The target is an antibiotic biosynthesis monooxygenase from a Crocinitomicaceae bacterium. Its site is a largely helical surface, bordered by strand and loop residues, that mixes aromatic side chains with polar and charged ones.

Target sequence: MSLTRIVKLSISSSEHLSFEQFFGENRKVILSFEGCKHVELLKSSGDVYFTYSIWDNETSLNAYRNSTPFERIWSKTKTFFSGKPEAWSLDKINYE

The binder is an antibody Fv, which starts as: VH: QVQLVQSGAEVKKPGSSVKVSCKASGGLFDNSLASWVRQAPGQGLEWMGGINIFWRATNYAQKFQGRVTITADESSAYMELSSLRSEDTAVYYCATIIFDSDGDYRFYWGQGTLVTVSS VL: DIQMTQSPSTLSASVGDRVTITCRASQNVYDDVAWYQQKPGKAPNLLIYKASTLETGVPSRFSGSGSGTEFTLTISSLQPDDLATYYCQQYYYGLTFGQGTKVEVK

Predicted structure:
Amino acid sequence: MSLTRIVKLSISSSEHLSFEQFFGENRKVILSFEGCKHVELLKSSGDVYFTYSIWDNETSLNAYRNSTPFERIWSKTKTFFSGKPEAWSLDKINYE
Amino acid sequence: QVQLVQSGAEVKKPGSSVKVSCKASGGLFDNSLASWVRQAPGQGLEWMGGINIFWRATNYAQKFQGRVTITADESSAYMELSSLRSEDTAVYYCATIIFDSDGDYRFYWGQGTLVTVSS
Amino acid sequence: DIQMTQSPSTLSASVGDRVTITCRASQNVYDDVAWYQQKPGKAPNLLIYKASTLETGVPSRFSGSGSGTEFTLTISSLQPDDLATYYCQQYYYGLTFGQGTKVEVK
Repeated sequence: MSLTRIVKLSISSSEHLSFEQFFGENRKVILSFEGCKHVELLKSSGDVYFTYSIWDNETSLNAYRNSTPFERIWSKTKTFFSGKPEAWSLDKINYE
Repeated sequence: QVQLVQSGAEVKKPGSSVKVSCKASGGLFDNSLASWVRQAPGQGLEWMGGINIFWRATNYAQKFQGRVTITADESSAYMELSSLRSEDTAVYYCATIIFDSDGDYRFYWGQGTLVTVSS
Repeated sequence: DIQMTQSPSTLSASVGDRVTITCRASQNVYDDVAWYQQKPGKAPNLLIYKASTLETGVPSRFSGSGSGTEFTLTISSLQPDDLATYYCQQYYYGLTFGQGTKVEVK
């Protein structure tokens, strides 16, 4: 079964548009990784964003998280922060 | 400059485990990928696995899955290989890629640790 | 795991010769390829990263080229100090290595 990955990011109010543009430029790199099925960015009404992605399994996610593209993206992403990130790896609960 | 200093050579019996350490001068930075690579006598370089320092996410080569465990603390990375066999006799290297905030990076290698597995 | 296929396995050349070593990746690794020189009893020594960027202190006779799946290390004029085994290595995901090329002087 697939794995849902949620990352909470607090982005400095002056950096919202720059962050959104940066994410847009790099989302395809993340999607190109074997086992990545979906990547999107969700914005709250405040400074909080969530990245939402779907992966085949933990192994696929960890291959990405141990990759050079991940560290390039992450190193730049950290420059936008106004707070510490949080992240969860989740199983989807299906209701019939 | 970062220097990686590994623990000393070890002699082990088949079926036992070995844990090799790799200390980074100035500490392991959050923006680092640390890996373990080995080289058996007369053979090429073989990646065993790695760890993302910030997330502590690990990724292991398929050949070593189930036998290798990679961990890290503030200053050091560790690799533990279990159920040792004679073909595990090799020099074990730690290697890191350290990224800056611009996404540029530098490579660092430890001096190597000889692990000999013999009866 | 990403496979790196390196050729040739052994290369014999004269001092002053141009030497070319090739490496193919089993999938697109973009420009995340490095080349190493290794002498007996030593850790690998980085020559090239990002496919074509020369590491600080490496002689300019070394150069790298390629992207995607095919990569080349060139030594423009072989010197006696260049006798070593050379490895390509991808670092896009994991750190997989080619099997090595031993360079010998005729």

All structures and effects described here are computed from models of the interface, not measured. Binder residues carry H: or L: for the heavy or light chain, target residues have no prefix, and numbering is sequential along each chain. Each mutant is made from the template, the best design so far.

The first mutant combines L:Asp32 to Gly with L:Tyr91 to Phe. The aspartate forms a salt bridge with Arg72, and both residues lie against Thr68. Following these replacements, the target is predicted to be bound about as well as by the template, which is retained. Glycine makes no lasting contact, while phenylalanine keeps the tyrosine's packing and backbone hydrogen bond to Thr68. Neither the salt bridge nor the hydroxyl seems essential here.

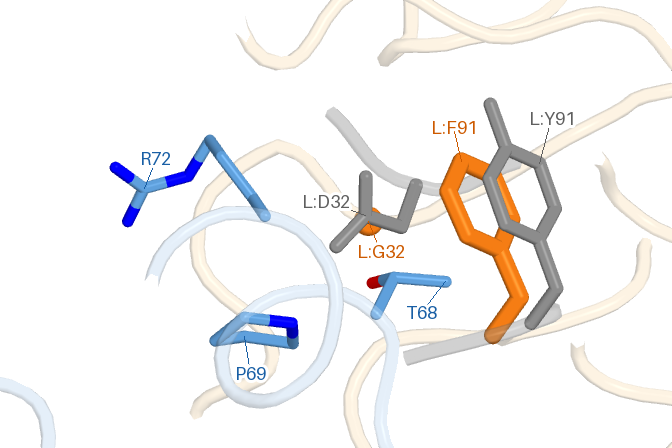
L:Tyr91 to Phe and L:Asp32 to Gly, with old side chains gray, new ones orange, and target residues Thr68, Pro69 and Arg72 blue. Dashes in these pictures mark polar contacts in a single prediction; the text counts only contacts that most of the models share.

The binder is next changed by H:Trp55 to Met and H:Phe99 to Ser. The tryptophan rests on Phe70, Trp74 and Ala87, the phenylalanine on Thr68, Glu71 and Arg72. What follows for predicted binding is severe impairment. The mutant cannot be placed reliably on the target. Losing two broad rings probably removes important packing, though their shares cannot be separated.

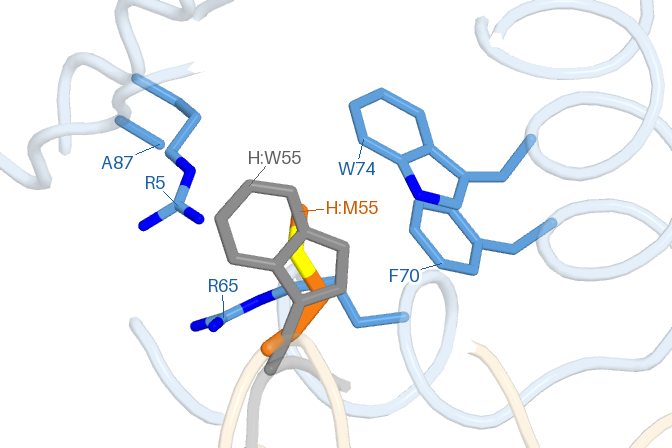
H:Trp55 to Met, with target residues Arg65, Phe70, Trp74 and Ala87.

H:Leu33 sits against Asn66, Ser67 and Glu71. When H:Leu33 to Thr is introduced into the template, modelled binding declines. The new arrangement is uncertain, but the shorter, more polar threonine may cover this stretch less well.

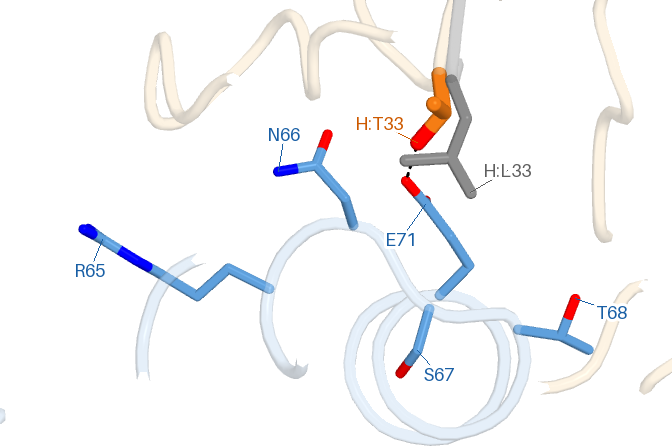
H:Leu33 to Thr, with target residues Asn66, Ser67 and Glu71.

H:Trp55 to Tyr and H:Phe99 to Leu alter the residues that cover the Phe70 and Thr68 patches, respectively. Following these replacements, the target is expected to be bound far worse than by the template. No dependable model of the complex emerges. Keeping a ring at one position and a hydrophobic group at the other is apparently insufficient, so size and shape may matter.

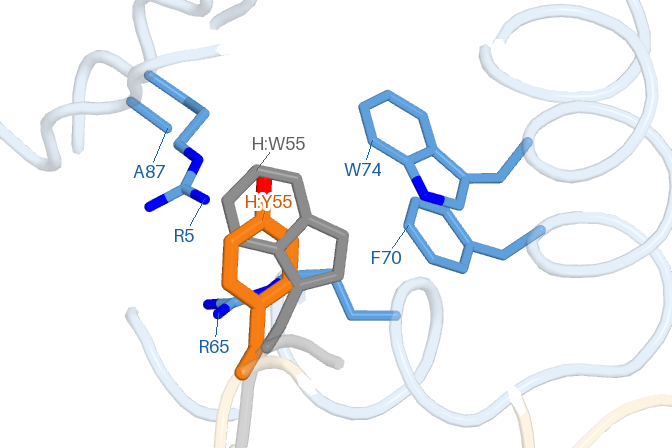
H:Trp55 to Tyr, laid onto the template's pose, with target residues Phe70, Trp74 and Ala87.

Another mutant carries H:Ser32 to Arg and L:Tyr91 to Trp. The serine grazes Glu71, and the tyrosine meets Thr68 through packing and a backbone hydrogen bond. The computed consequence for binding is a large impairment. The geometry is unresolved. Both replacements add bulk, and either could crowd the interface.

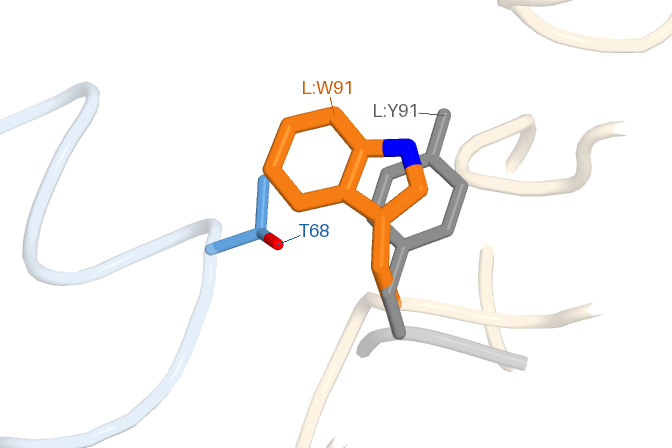
L:Tyr91 to Trp beside the target's Thr68.

H:Phe54 leans on Trp74 and Pro85. When H:Phe54 to Val is introduced, predicted binding declines. The new contacts cannot be assigned with confidence, but valine may be too short to reach Trp74 well.

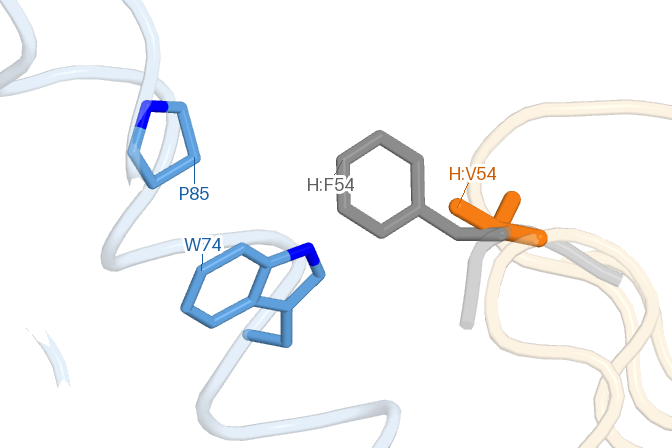
H:Phe54 to Val, with target residues Trp74 and Pro85.

H:Ile97 to Val is paired with L:Tyr92 to Ile. H:Ile97 just brushes Thr68, while the tyrosine covers Phe33 and Pro69 and shares a main-chain hydrogen bond with Thr68. Following these replacements, the target is predicted to be bound worse than by the template. The valine has no stable contact, but L:Ile92 keeps the tyrosine's partners, and L:Tyr30 gains a hydrogen bond to the target's Ser32. The contacts offer no clear explanation.

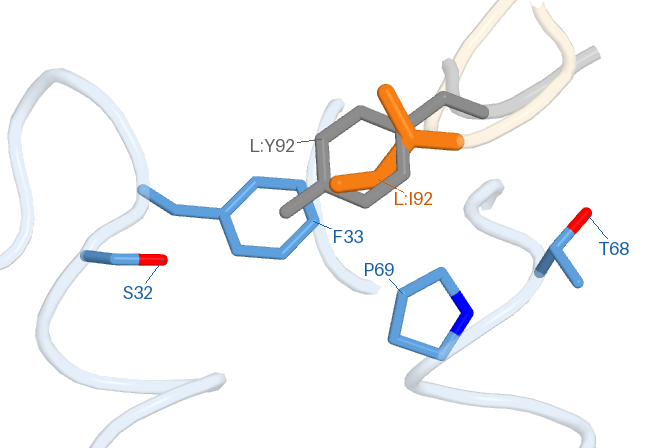
L:Tyr92 to Ile, with target residues Ser32, Phe33, Thr68 and Pro69.

The binder is then changed by H:Tyr105 to Glu, at a position in marginal contact with Arg72. What follows for predicted binding is enhancement, and this mutant becomes the template. Glutamate forms a salt bridge with Arg72, and that pairing of opposite charges is the likely benefit. Elsewhere, H:Trp55 gains contact with Arg65 and the H:Asp100 backbone bonds to Ser75, while H:Leu33 leaves Ser67 and L:Tyr93 leaves Ala63.

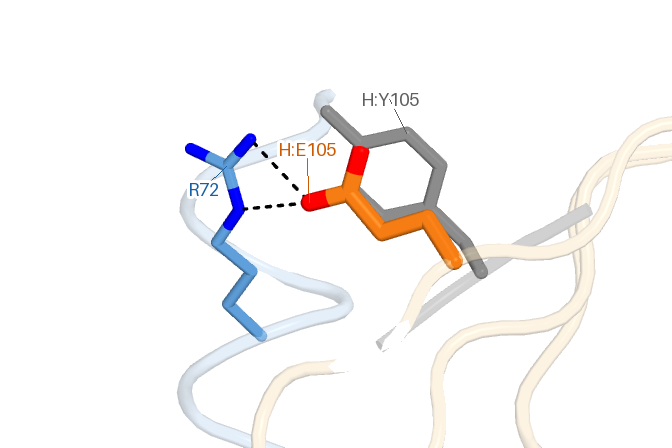
H:Tyr105 to Glu beside the target's Arg72.

H:Ala34 to Ser and L:Leu95 to Gln affect residues with no persistent target contact. When they are introduced, modelled binding holds steady, and the template is kept. Neither new side chain engages the target, which probably explains why the added polarity matters little.

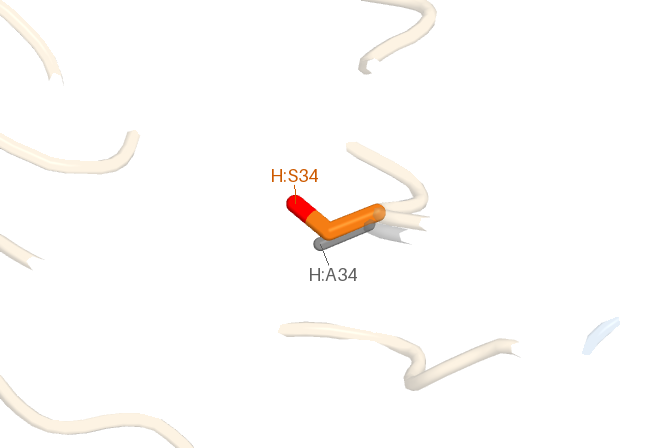
H:Ala34 to Ser, with no target residue near enough to be drawn.

L:Tyr92 to Phe removes only the hydroxyl from the ring that covers Phe33 and Pro69. Following this replacement, the target is expected to be bound worse than by the template. The packing and the main-chain bond to Thr68 both survive. The hydroxyl therefore seems to contribute, although the contacts do not show how.

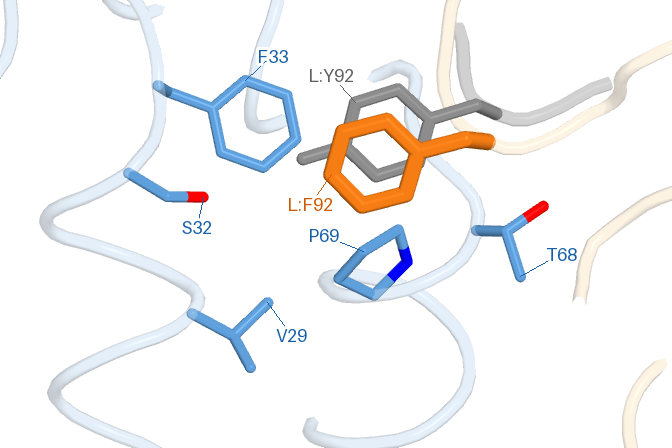
L:Tyr92 to Phe, with target residues Phe33, Thr68 and Pro69.

H:Thr58 to Asn changes a residue that only skims Asn62 and Asn66. The predicted result is impaired binding. Asparagine touches the same residues just as lightly, so direct contacts leave the loss unexplained. The branched threonine may help support the neighbouring loop.

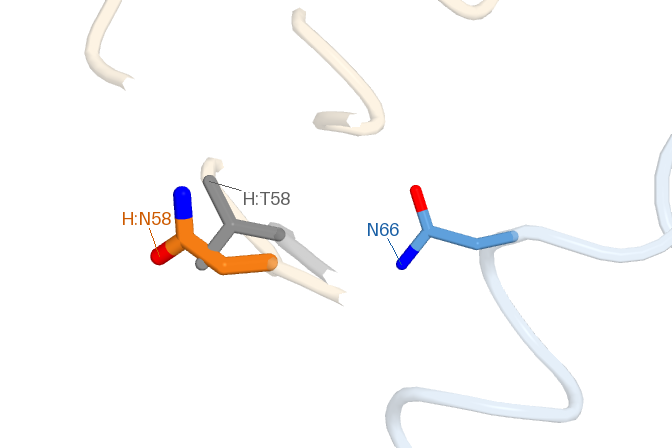
H:Thr58 to Asn beside the target's Asn66.

H:Phe54 to Ile comes together with L:Leu95 to Pro. The phenylalanine contacts Trp74 and Pro85, whereas the leucine has no regular partner on the target. When both replacements are introduced, computed binding improves, and both pass into the template. Isoleucine keeps Trp74 and gives up Pro85, while H:Asn31 gains packing against Ser75 and a hydrogen bond to Lys78. Isoleucine may have the reach that valine lacks, or proline may stiffen its loop usefully, but neither can be credited alone.

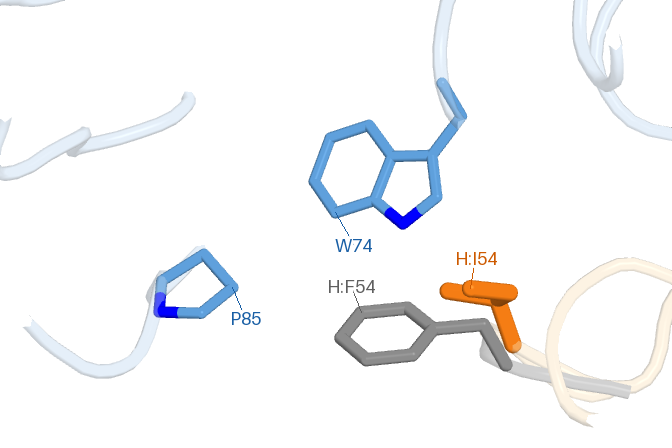
H:Phe54 to Ile, with target residues Trp74 and Pro85.

H:Ile54 to Leu and L:Tyr93 to Phe alter residues lying on Trp74 and Phe33, respectively. Following these replacements, the target is predicted to be bound far worse than by the template. Both keep their partners, and the leucine adds Phe70 while the phenylalanine adds Ser67. These contacts do not account for the loss, which may reflect the altered branching or the missing hydroxyl.

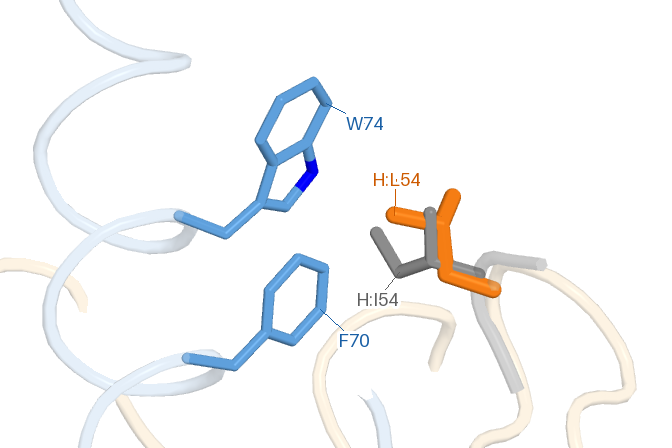
H:Ile54 to Leu, with target residues Phe70 and Trp74.

The binder is changed by H:Ser101 to Asn and L:Tyr92 to Glu. The serine lightly touches Ser75, Lys76 and Thr79, and the tyrosine spans Phe33 and Pro69. What follows for modelled binding is severe impairment. Asparagine only grazes Thr79. Glutamate retains Pro69 and the main-chain bond but loses Phe33, and the contacts of H:Asn31 with Lys78 and H:Ile54 with Trp74 lapse. A carboxylate probably suits the nonpolar Phe33 poorly, though the asparagine may share the blame.

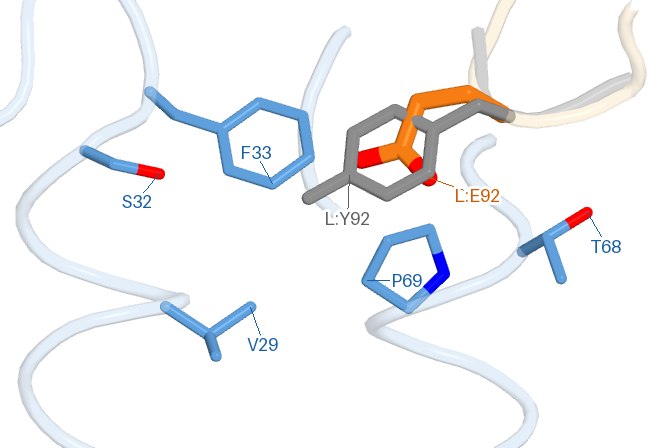
L:Tyr92 to Glu, with target residues Phe33, Thr68 and Pro69.

H:Phe99 to Tyr is combined with H:Asp100 to His. The ring lies across Thr68, Glu71 and Arg72, and the aspartate's backbone bonds to Ser75. When the pair is introduced, predicted binding improves, and the mutant becomes the template. Tyrosine gives up Arg72 but stays against Thr68 and Glu71 and adds a hydrogen bond to Thr68. Histidine merely brushes Ser75, and the H:Ser32 backbone gains a bond to Glu71. The new hydrogen bonds are a plausible cause, although neither replacement is tested alone.

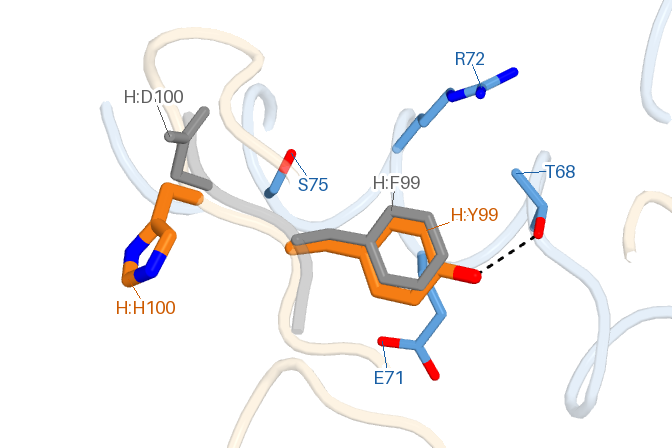
H:Phe99 to Tyr and H:Asp100 to His, with target residues Thr68, Glu71, Arg72 and Ser75.

H:Tyr99 to His and L:Asp32 to Leu change a hydrogen-bond partner of Thr68 and a salt-bridge partner of Arg72. Following these replacements, the target is expected to be bound far worse than by the template. Both new residues touch Thr68, but the two polar interactions disappear, as do the bonds from H:Asn31 to Glu71. The earlier tolerance of glycine in place of L:Asp32 casts suspicion on the histidine, though leucine may carry its own cost.

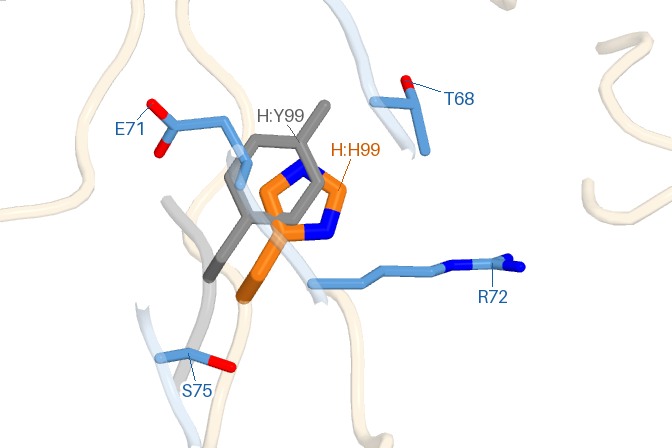
H:Tyr99 to His, with target residues Thr68, Glu71, Arg72 and Ser75.

H:Ser101 to Thr adds a methyl group to a residue at the fringe of Ser75 and Thr79. What follows for computed binding is a large impairment. Threonine now presses against Ser75, and the H:Ile51 backbone bonds to Asn66. However, H:Asn31 loses its hydrogen bonds to Glu71, and H:Asn52 its packing against Asn66. The extra bulk may shift the binder enough to disturb this polar network.

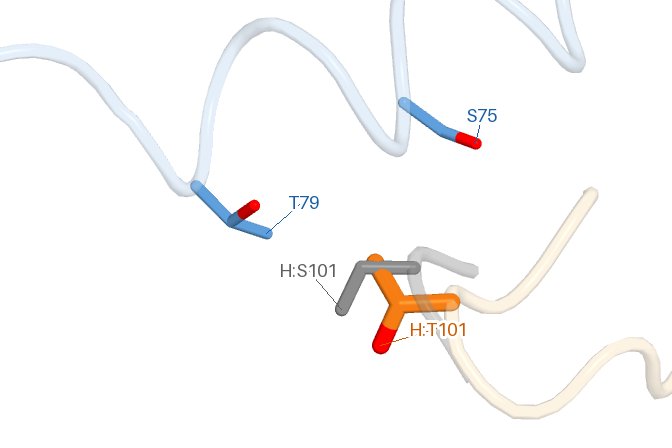
H:Ser101 to Thr, with target residues Ser75 and Thr79.

The best design overall carries H:Phe54 to Ile, H:Phe99 to Tyr, H:Asp100 to His, H:Tyr105 to Glu and L:Leu95 to Pro, and is predicted to bind far better than the starting Fv.

Its sequence is: VH: QVQLVQSGAEVKKPGSSVKVSCKASGGLFDNSLASWVRQAPGQGLEWMGGINIIWRATNYAQKFQGRVTITADESSAYMELSSLRSEDTAVYYCATIIYHSDGDERFYWGQGTLVTVSS VL: DIQMTQSPSTLSASVGDRVTITCRASQNVYDDVAWYQQKPGKAPNLLIYKASTLETGVPSRFSGSGSGTEFTLTISSLQPDDLATYYCQQYYYGPTFGQGTKVEVK

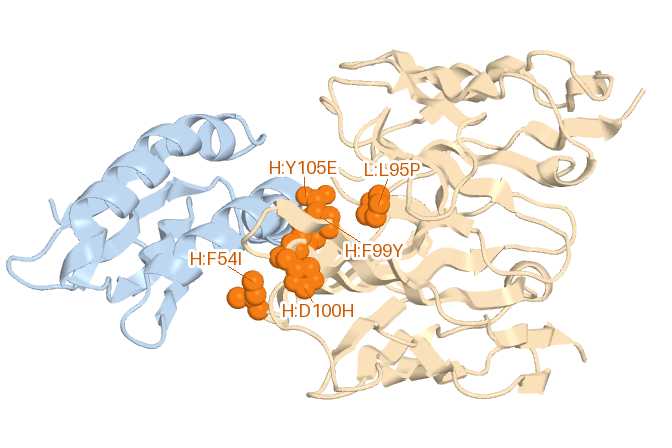
The whole final complex, with the target pale blue, the binder pale orange and side chains that differ from the start as orange spheres.

Against this target, the predictions favor a polar centre flanked by two nonpolar patches. On one side, Phe70 and Trp74 are covered by the broad ring of H:Trp55 and by H:Ile54, the latter favored in company with L:Pro95. On the other, L:Tyr92 and L:Tyr93 cover Phe33, and even phenylalanine is a poorer substitute for L:Tyr92. In the centre, Thr68 takes hydrogen bonds from H:Tyr99 and the light-chain backbone, while H:Asn31 and H:Asn52 bond to Glu71 and H:Leu33 supplies hydrophobic packing. Arg72 favors an acidic partner in H:Glu105, the only gain traced to a single replacement.

The predictions disfavor shrinking the main packing residues too far, as with H:Thr33, H:Val54 or the joint loss of the large rings at H:55 and H:99. They also favor leaving H:Thr58 and the small H:Ser101 in place, light as their contacts are. Paired replacements suggest caution with added bulk at H:32 and L:91, a charge at L:92, and H:Leu54 together with L:Phe93. An added contact appears to be worth little if it costs the hydrogen bonds around Glu71.